Client: The target is the flagellar protein FlgN from a Phycisphaerae bacterium. The site is a mostly helical surface mixing charged and hydrophobic side chains, and the binder is a nanobody.

Target sequence: MQEHQTTLETLVSTLQELRELHEQLLLAARNKQKYMRSGEIDSLESWSAREQFLIERIGETDARRRETAEALAEGLGKDEPVTLRTLAESLAEPDRSRLLALAGAIRSLADQVYQVNRINDAVTREILQCFAQMQRNVAAAQGDIGLYDGRGQRRVTPTLNILDAVG

Starting nanobody: QVKLQQSGGGLVQPGGSLRLSCAASESISSFLLMGWYRQAPGNQRELVATIFRRIPPYYADSVKGRFTISRDNAKNTVYLQMNNLEPGDTAVYYCNLQRLTADSDIEDYWGQGTQVTVSS

Predicted complex (target, then binder):
């Protein structure tokens, strides 16, 4: 009881960090878009380097989130890997709602970054691959059944199209 | 309308130090990004440093180890401490504060600019 409560607070803190990193990444994507349109190449390069830093930090933080979620699941007697949604459903209020709200906020931010990056050039292709993985993780927490775009595909693999941003 | 007031620039010899200040007319805790740009004559603006909540500050390679960005939420002020200044640091420095609208557009606020001149 006491032991999984400490693990839960660590998971919540890690999700809060992921949310903040996604807010920063959305700002970075918007700054890139702005400086692409204005032709300010030095600023564009700086924001691209910052994007790369944020993507790396998100990957590291998500690995910690996964480890913490697995530890929590094990402490709750789960024998197999569980989704964040399944973990949240094993918790009483307010912890269930708290966890799902954080996952929902991260998904909303990731979707917004994805839409901005569809417009930006191929240099952010690695960002889209990272977001597709994060989106699947977050969708699992929200009860999205890991489905499937509208055509039954198992994964979401967004495509960035910079010509749409210019066009 | 958020207003940003800069201070702290001037003329300094190489190896010297300056501290730039950027005071906001409202709480800086409402902003996601606080940072500094600089622009030397004939050049484009370049990002110098940014600070976010839990994320480590970002510094351009040309200023790492010499410049430190910080904030004081009680004074609604962002600072840039510049040490061991070089002639290449000569520029107009601008503070920039950003937040997102509900529609995920940037709200972009700029200070008036502060001249920093490094010469012997």
């Amino acid at each position: 009881m006491q032991e999984h409560q400490t693990t839960l607070e660590t998971l919540v803190s890690t999700l809060q960090e992921l949310r903040e990193l996604h807010e920063q990444l959305l700002l970075a994507a918007r700054n890139k878009q702005k400086y692409m349109r204005s032709g300010e190449i030095d600023s564009l390069e700086s924001w691209s380097a910052r994007e790369q830093f944020l993507i790396e930090r998100i990957g590291e933080t998500d690995a910690r989130r996964r480890e913490t979620a697995e530890a929590l699941a094990e402490g709750l007697g789960k024998d197999e890997p569980v989704t964040l949604r399944t973990l949240a459903e094993s918790l009483a209020e307010p912890d269930r709602s708290r966890l799902l709200a954080l996952a929902g906020a991260i998904r909303s931010l990731a979707d917004q970054v994805y839409q901005v990056n569809r417009i930006n050039d191929a240099v952010t292709r690695e960002i889209l691959q990272c977001f597709a993985q994060m989106q699947r993780n977050v969708a699992a927490a929200q009860g999205d059944i890991g489905l499937y775009d509208g055509r039954g595909q198992r994964r979401v693999t967004p495509t960035l199209n910079i010509l749409d941003a210019v066009g | 309308q958020v207003k940003l007031q800069q201070s702290g620039g001037g003329l300094v010899q190489p190896g010297g130090s300056l501290r730039l200040s950027c005071a906001a007319s409202e709480s800086i805790s409402s902003f996601l990004l606080m940072g500094w740009y600089r622009q030397a004559p004939g050049n484009q603006r370049e990002l110098v440093a940014t600070i976010f909540r839990r994320i480590p500050p970002y510094y351009a390679d040309s200023v790492k180890g010499r410049f430190t960005i910080s904030r004081d939420n009680a004074k609604n002020t962002v600072y840039l401490q510049m040490n061991n200044l070089e002639p290449g640091d000569t520029a107009v420095y601008y503070c920039n504060l950003q937040r997102l609208t509900a529609d995920s557009d940037i709200e972009d606020y700029w200070g008036q600019g502060t001249q920093v001149t490094v010469s012997s």

How do they fit together?

Consultant: All the structures and binding outcomes here come from computation, and none is a measurement. Numbering runs sequentially along each chain, without an antibody scheme. The binder's CDR2 lies against target E20, L21, Q24, R50 and F53, while CDR3 meets target L27, R30, N31 and K34. CDR1 touches target E23, L27 and W47, and the framework covers the target stretch from Y35 to W47. Each step is compared with the parent, meaning the best design so far.

Client: Briefly, what do P56->W and Y58->Q together do to binding?

Consultant: They have no appreciable predicted effect, so the parent stays. In CDR2, tryptophan 56 only grazes target R57, as proline does. Glutamine 58 keeps the tyrosine's packing against target R50, adds a backbone hydrogen bond to it and reaches target F53, but these extra contacts bring the pair no net gain.

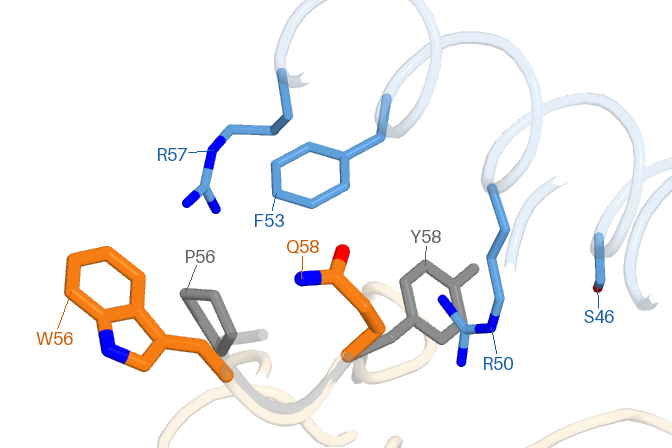
Y58->Q and P56->W, with old side chains in gray, new ones in orange, and target S46, R50, F53 and R57 in blue. In every panel, a dashed line is a polar contact in that particular model; the text goes by what most predictions agree on, which may be fewer bonds.

Client: How does D103->T compare with the parent?

Consultant: It probably matches the parent in predicted binding and is not kept. Neither side chain at this CDR3 position holds a lasting contact with the target. The neighbouring binder D105 loses its salt bridge to target R30, apparently at little cost.

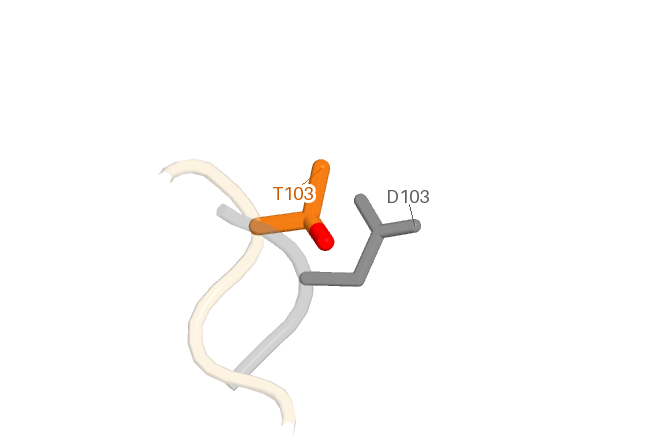
D103->T, with no target residue near enough to be drawn.

Client: Does Q98->Y represent an improvement?

Consultant: No, a large predicted regression. The CDR3 glutamine hydrogen-bonds to target N31, whereas the tyrosine variant cannot be placed reliably on the target. There are no new contacts to read, but a bulky ring plausibly does not fit where the slimmer amide does.

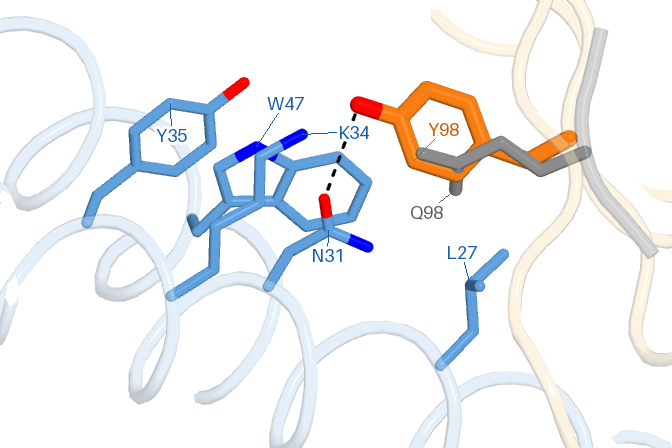
Q98->Y among target L27, N31, K34, Y35 and W47.

Client: Is binding diminished with F52->M and R54->G?

Consultant: No, it is predicted to be undiminished, though no better, so the parent stands. Methionine takes over the phenylalanine's packing against target Q24. Glycine gives up the arginine's contact with target E20 and makes a backbone hydrogen bond to target R57. CDR2 gains other contacts while the framework loses hydrogen bonds, which may even out.

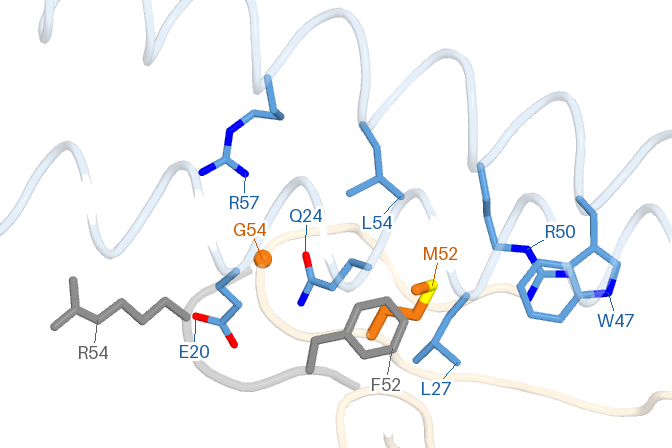
F52->M and R54->G near target E20, Q24, W47, R50 and R57.

Client: Is Y58->L an upgrade or a downgrade?

Consultant: A predicted upgrade, and it becomes the parent. Tyrosine rests only against target R50; leucine keeps that contact, adds a backbone hydrogen bond to it and meets target F53. Nearby, binder T50 settles against target R50 and binder F52 against target L54, although the framework loses some polar contacts. A compact hydrophobic side chain may seat CDR2 better beside the target's aromatic ring and arginine stem. Glutamine makes the same contacts at 58 without a gain, albeit alongside P56->W, so those contacts are not the whole explanation.

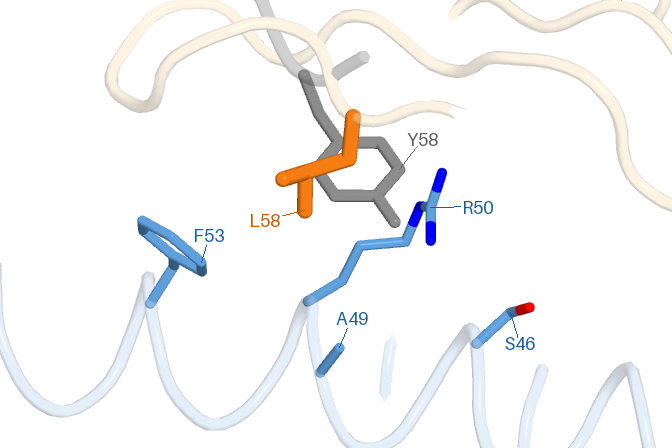
Y58->L beside target S46, A49, R50 and F53.

Client: Where does D108->E land relative to this parent?

Consultant: On par in the predictions, so aspartate stays. Both acids form a salt bridge from CDR3 to target K34, suggesting that the flexible lysine accommodates either length.

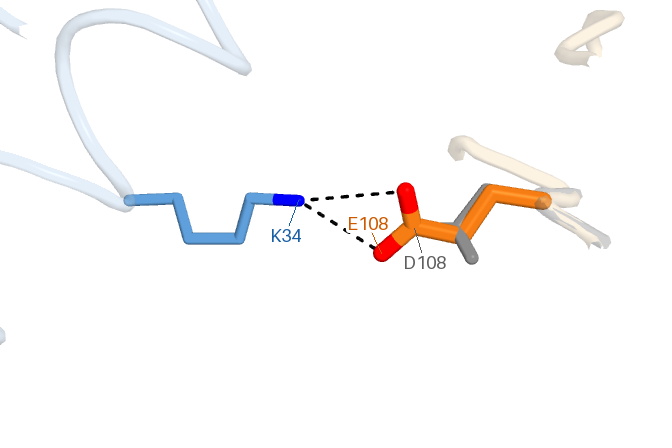
D108->E beside target K34.

Client: In short, what does R54->H do to binding?

Consultant: Essentially nothing, as modelled. In the current parent, this CDR2 arginine forms salt bridges with target E17 and E20, touches target L21 and makes a backbone hydrogen bond to target R57. Histidine instead lies against target Q16 and E17, with a backbone hydrogen bond to target E20. The salt bridges seem dispensable, though arginine is retained.

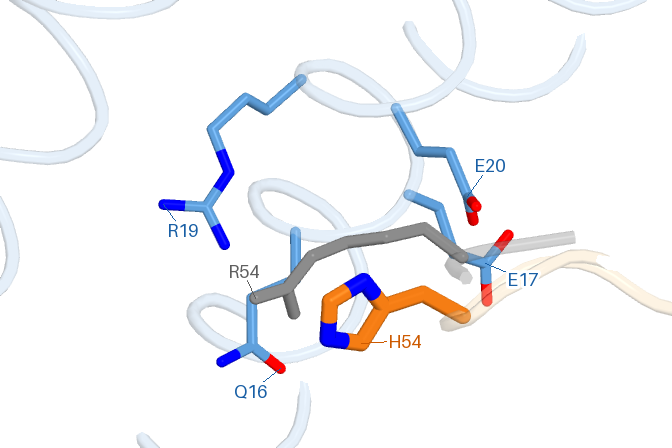
R54->H, with the old binder laid onto the new pose, near target Q16, E17, R19 and E20.

Client: How would you evaluate D105->N against the parent?

Consultant: It is expected to match the parent, which stays. The neutral amide gives up the aspartate's salt bridge and only brushes target R30, a further sign that this CDR3 charge pair contributes little.

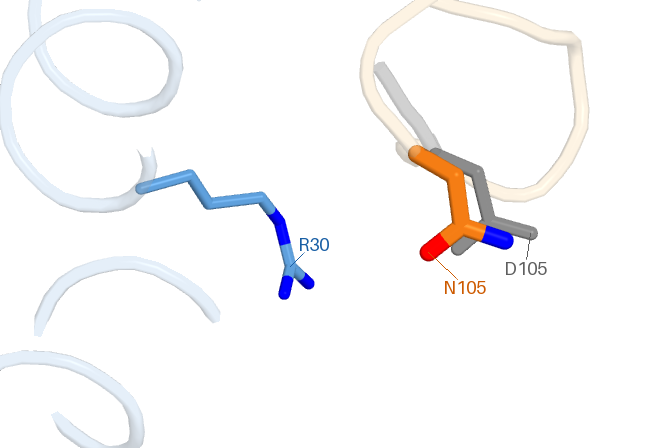
D105->N beside target R30.

Client: Is R54->E with D105->T an improvement?

Consultant: No, a computed regression. Glutamate 54 still makes backbone hydrogen bonds, but it puts negative charge beside target E17 and E20, the arginine's former partners. Threonine 105 loses the bridge to target R30. Since both positions tolerate losing their charge in other steps, repulsion is the likelier cause, though neither substitution is tested alone.

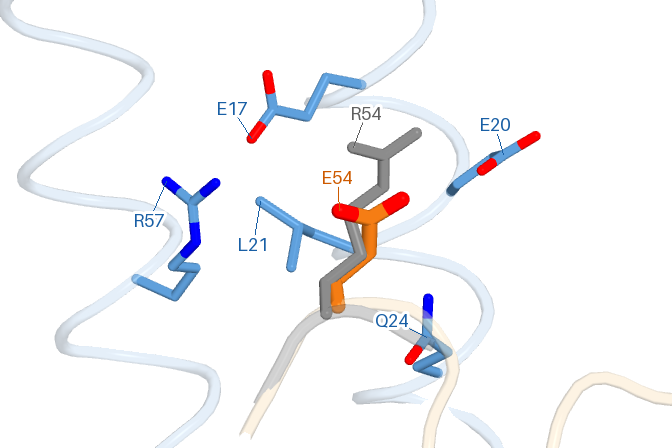
R54->E near target E17, E20, L21, Q24 and R57.

Client: Does T50->D diminish binding?

Consultant: Yes, predicted binding is diminished. The CDR2 threonine sits against target W47 and R50 and hydrogen-bonds to that arginine. Aspartate exchanges this for a salt bridge to it, while binder L47 loses contact with target W47 and binder L58 loses its backbone hydrogen bond. Stripping water from a charge beside the tryptophan may cost more than the bridge returns.

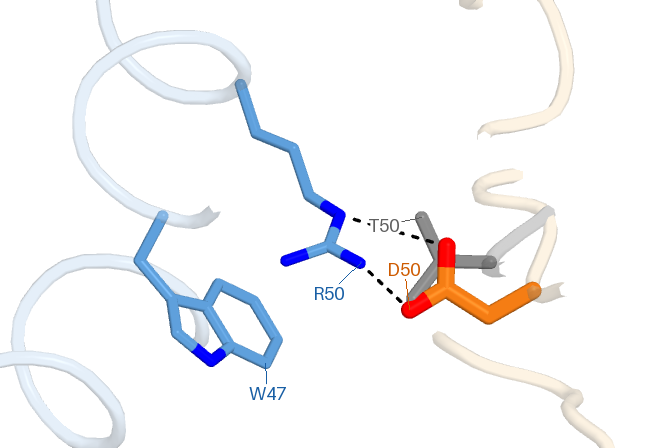
Binder T50->D beside target W47 and R50.

Client: Upgrade or downgrade for R54->G with L58->F?

Consultant: Neither; it is modelled as a sideways move and is not carried forward. Glycine drops the bridges to target E17 and E20 and scarcely reaches target R57. Phenylalanine lacks the leucine's backbone hydrogen bond but still lies against target R50 and F53, and that packing may suffice.

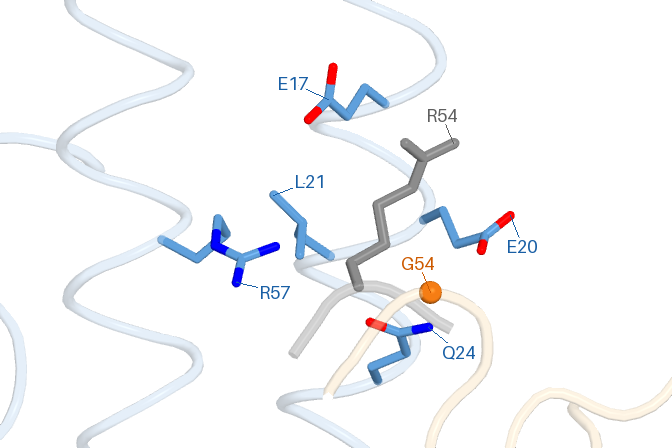
R54->G near target E17, E20, L21, Q24 and R57.

Client: Where does L58->Y with R99->Y land?

Consultant: Below the parent in predicted binding. Restoring tyrosine 58 forfeits contact with target F53 and the backbone hydrogen bond to target R50, and binder T50 lets go of that arginine too. In CDR3, position 99 goes from skimming target L27 to no stable contact. The reversal fits the earlier result at 58, although R99->Y may contribute.

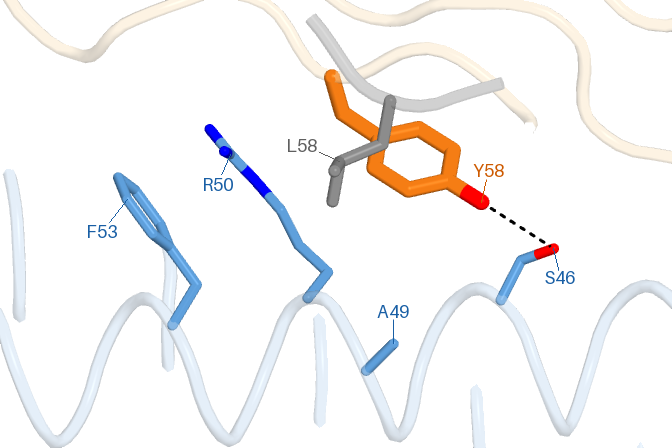
L58->Y beside target S46, A49, R50 and F53.

Client: Briefly, what does L58->V with D103->Y do to binding?

Consultant: The pair is predicted to impair it. Valine keeps the leucine's contacts with target R50 and F53, and tyrosine 103 loses only a faint touch on target Q112. The contacts do not explain the decline, and neither substitution can be singled out.

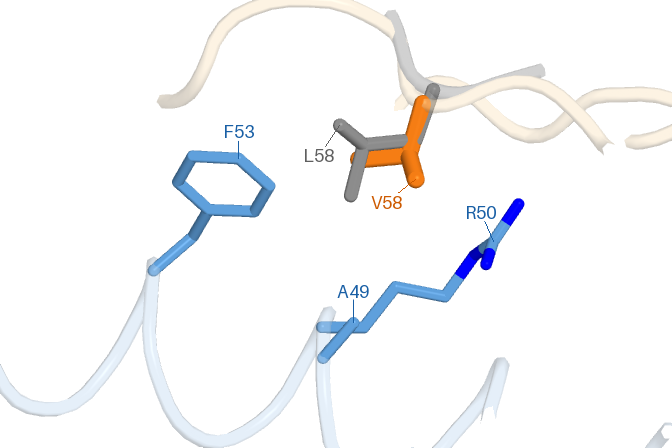
L58->V beside target A49, R50 and F53.

Client: How do L32->Y and S104->T together compare with the parent?

Consultant: The variant probably underperforms it, going by the predictions. In CDR1, tyrosine keeps the leucine's packing against target E23 and L27, adding a hydrogen bond to the former and contact with target Q24. Threonine 104 keeps the serine's hydrogen bonds to target R30 and Q112 and also presses against the latter. Binder R53 and R54 lose packing, so the added bulk may shift CDR2, but the cause is uncertain.

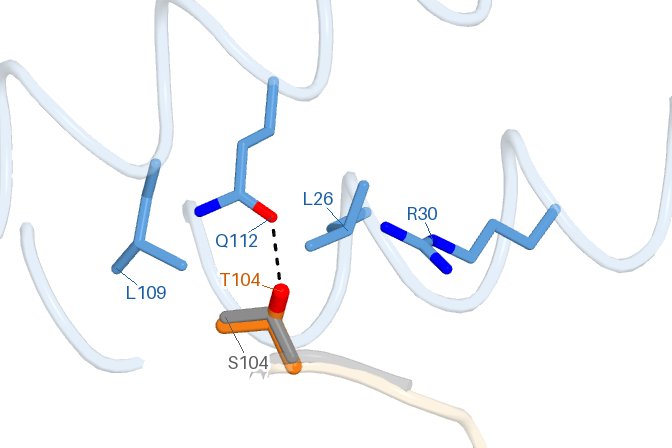
S104->T near target L26, R30, L109 and Q112.

Client: Does L58->G with L100->E improve binding?

Consultant: No, it is a large predicted regression. Glycine removes the side chain that lies against target R50 and F53, and binder T50 and F52 lose contacts as well. In CDR3, glutamate 100 leaves the leucine's place against target E23 and L27 for a salt bridge with target R30. Losing hydrophobic packing in two loops plausibly outweighs that bridge, though each substitution's share is unknown.

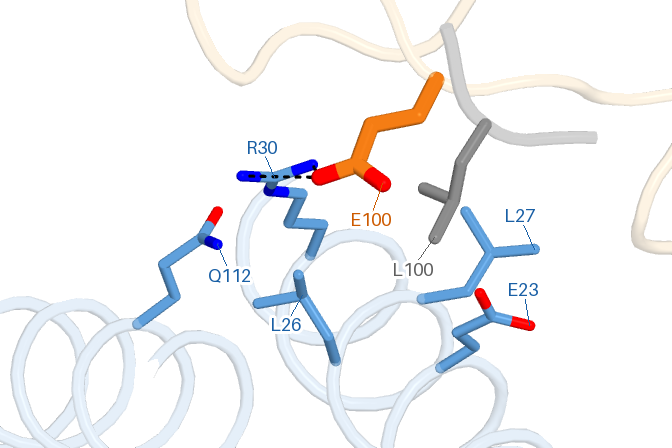
L100->E near target E23, L26, L27, R30 and Q112.

Client: Is binding diminished with I55->L and S104->G?

Consultant: No; predicted binding is enhanced, and this becomes the parent. Isoleucine 55 touches target F53 and L54, whereas leucine spans target L21 and F53. Glycine 104 keeps the backbone hydrogen bond to target R30 and gives up the serine's bond to target Q112. The framework regains hydrogen bonds to target W47 and I41 and the salt bridge to target E40, but these also return in poorer variants. Leucine's shape may suit the hydrophobic patch, or glycine may relax CDR3; the step does not separate them.

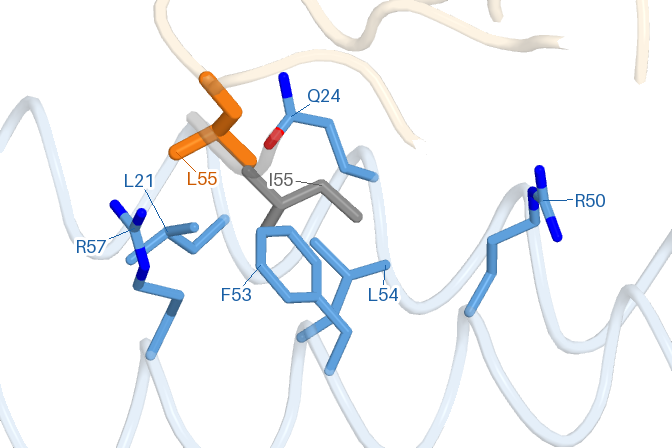
I55->L among target L21, Q24, F53, L54 and R57.

Client: Is I106->V an upgrade or a downgrade?

Consultant: Neither; the prediction is a sideways move, so isoleucine stays. The shorter CDR3 side chain still rests against target L27 and R30 but no longer reaches target N31, a contact that appears minor.

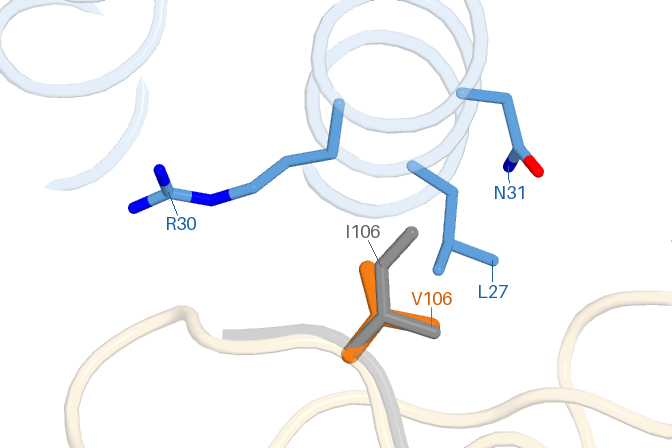
I106->V beside target L27, R30 and N31.

Client: Which design comes out best overall?

Consultant: The one carrying I55->L, Y58->L and S104->G. It is predicted to bind far better than the starting nanobody, with a confidently modelled interface.

Final sequence: QVKLQQSGGGLVQPGGSLRLSCAASESISSFLLMGWYRQAPGNQRELVATIFRRLPPLYADSVKGRFTISRDNAKNTVYLQMNNLEPGDTAVYYCNLQRLTADGDIEDYWGQGTQVTVSS

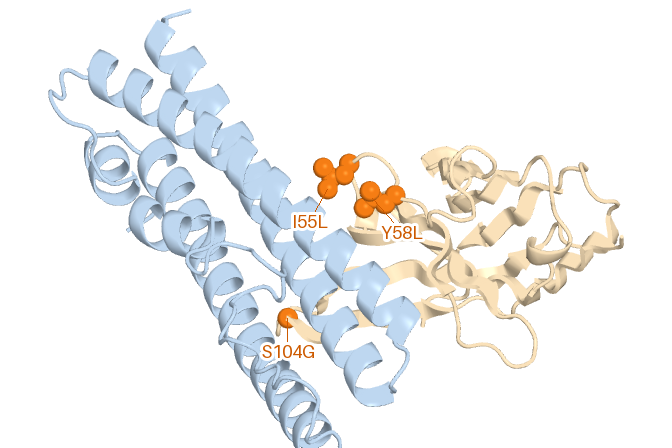
The final complex, with the target in pale blue, the binder in pale orange and the side chains that differ from the start as orange spheres.

Client: What does this target want from a binder?

Consultant: The predictions favor hydrophobic packing from CDR2 around target L21, R50 and F53. Leucine at binder 58 has the clearest support, with phenylalanine tolerated in one pairing. Threonine is preferred to aspartate at binder 50, and leucine 55 and glycine 104 are favored as a pair.

In CDR3, they favor glutamine 98 facing target N31, with aliphatic side chains at binder 100 and 106 over target L27. Binder L32, L33, Y37, Q44, R45 and L47 complete the modelled interface, though only the first is varied. Salt bridges look more forgiving: binder 54 and 105 can lose their charge, and binder 108 accepts either acid.

The predictions argue against tyrosine at binder 58 or 98. From paired substitutions, they also caution against an acid facing target E17 and E20, extra bulk at binder 32 and 104, valine 58 with tyrosine 103, and trading leucines 58 and 100 for glycine and glutamate. On this surface, a new salt bridge is not expected to make up for lost packing.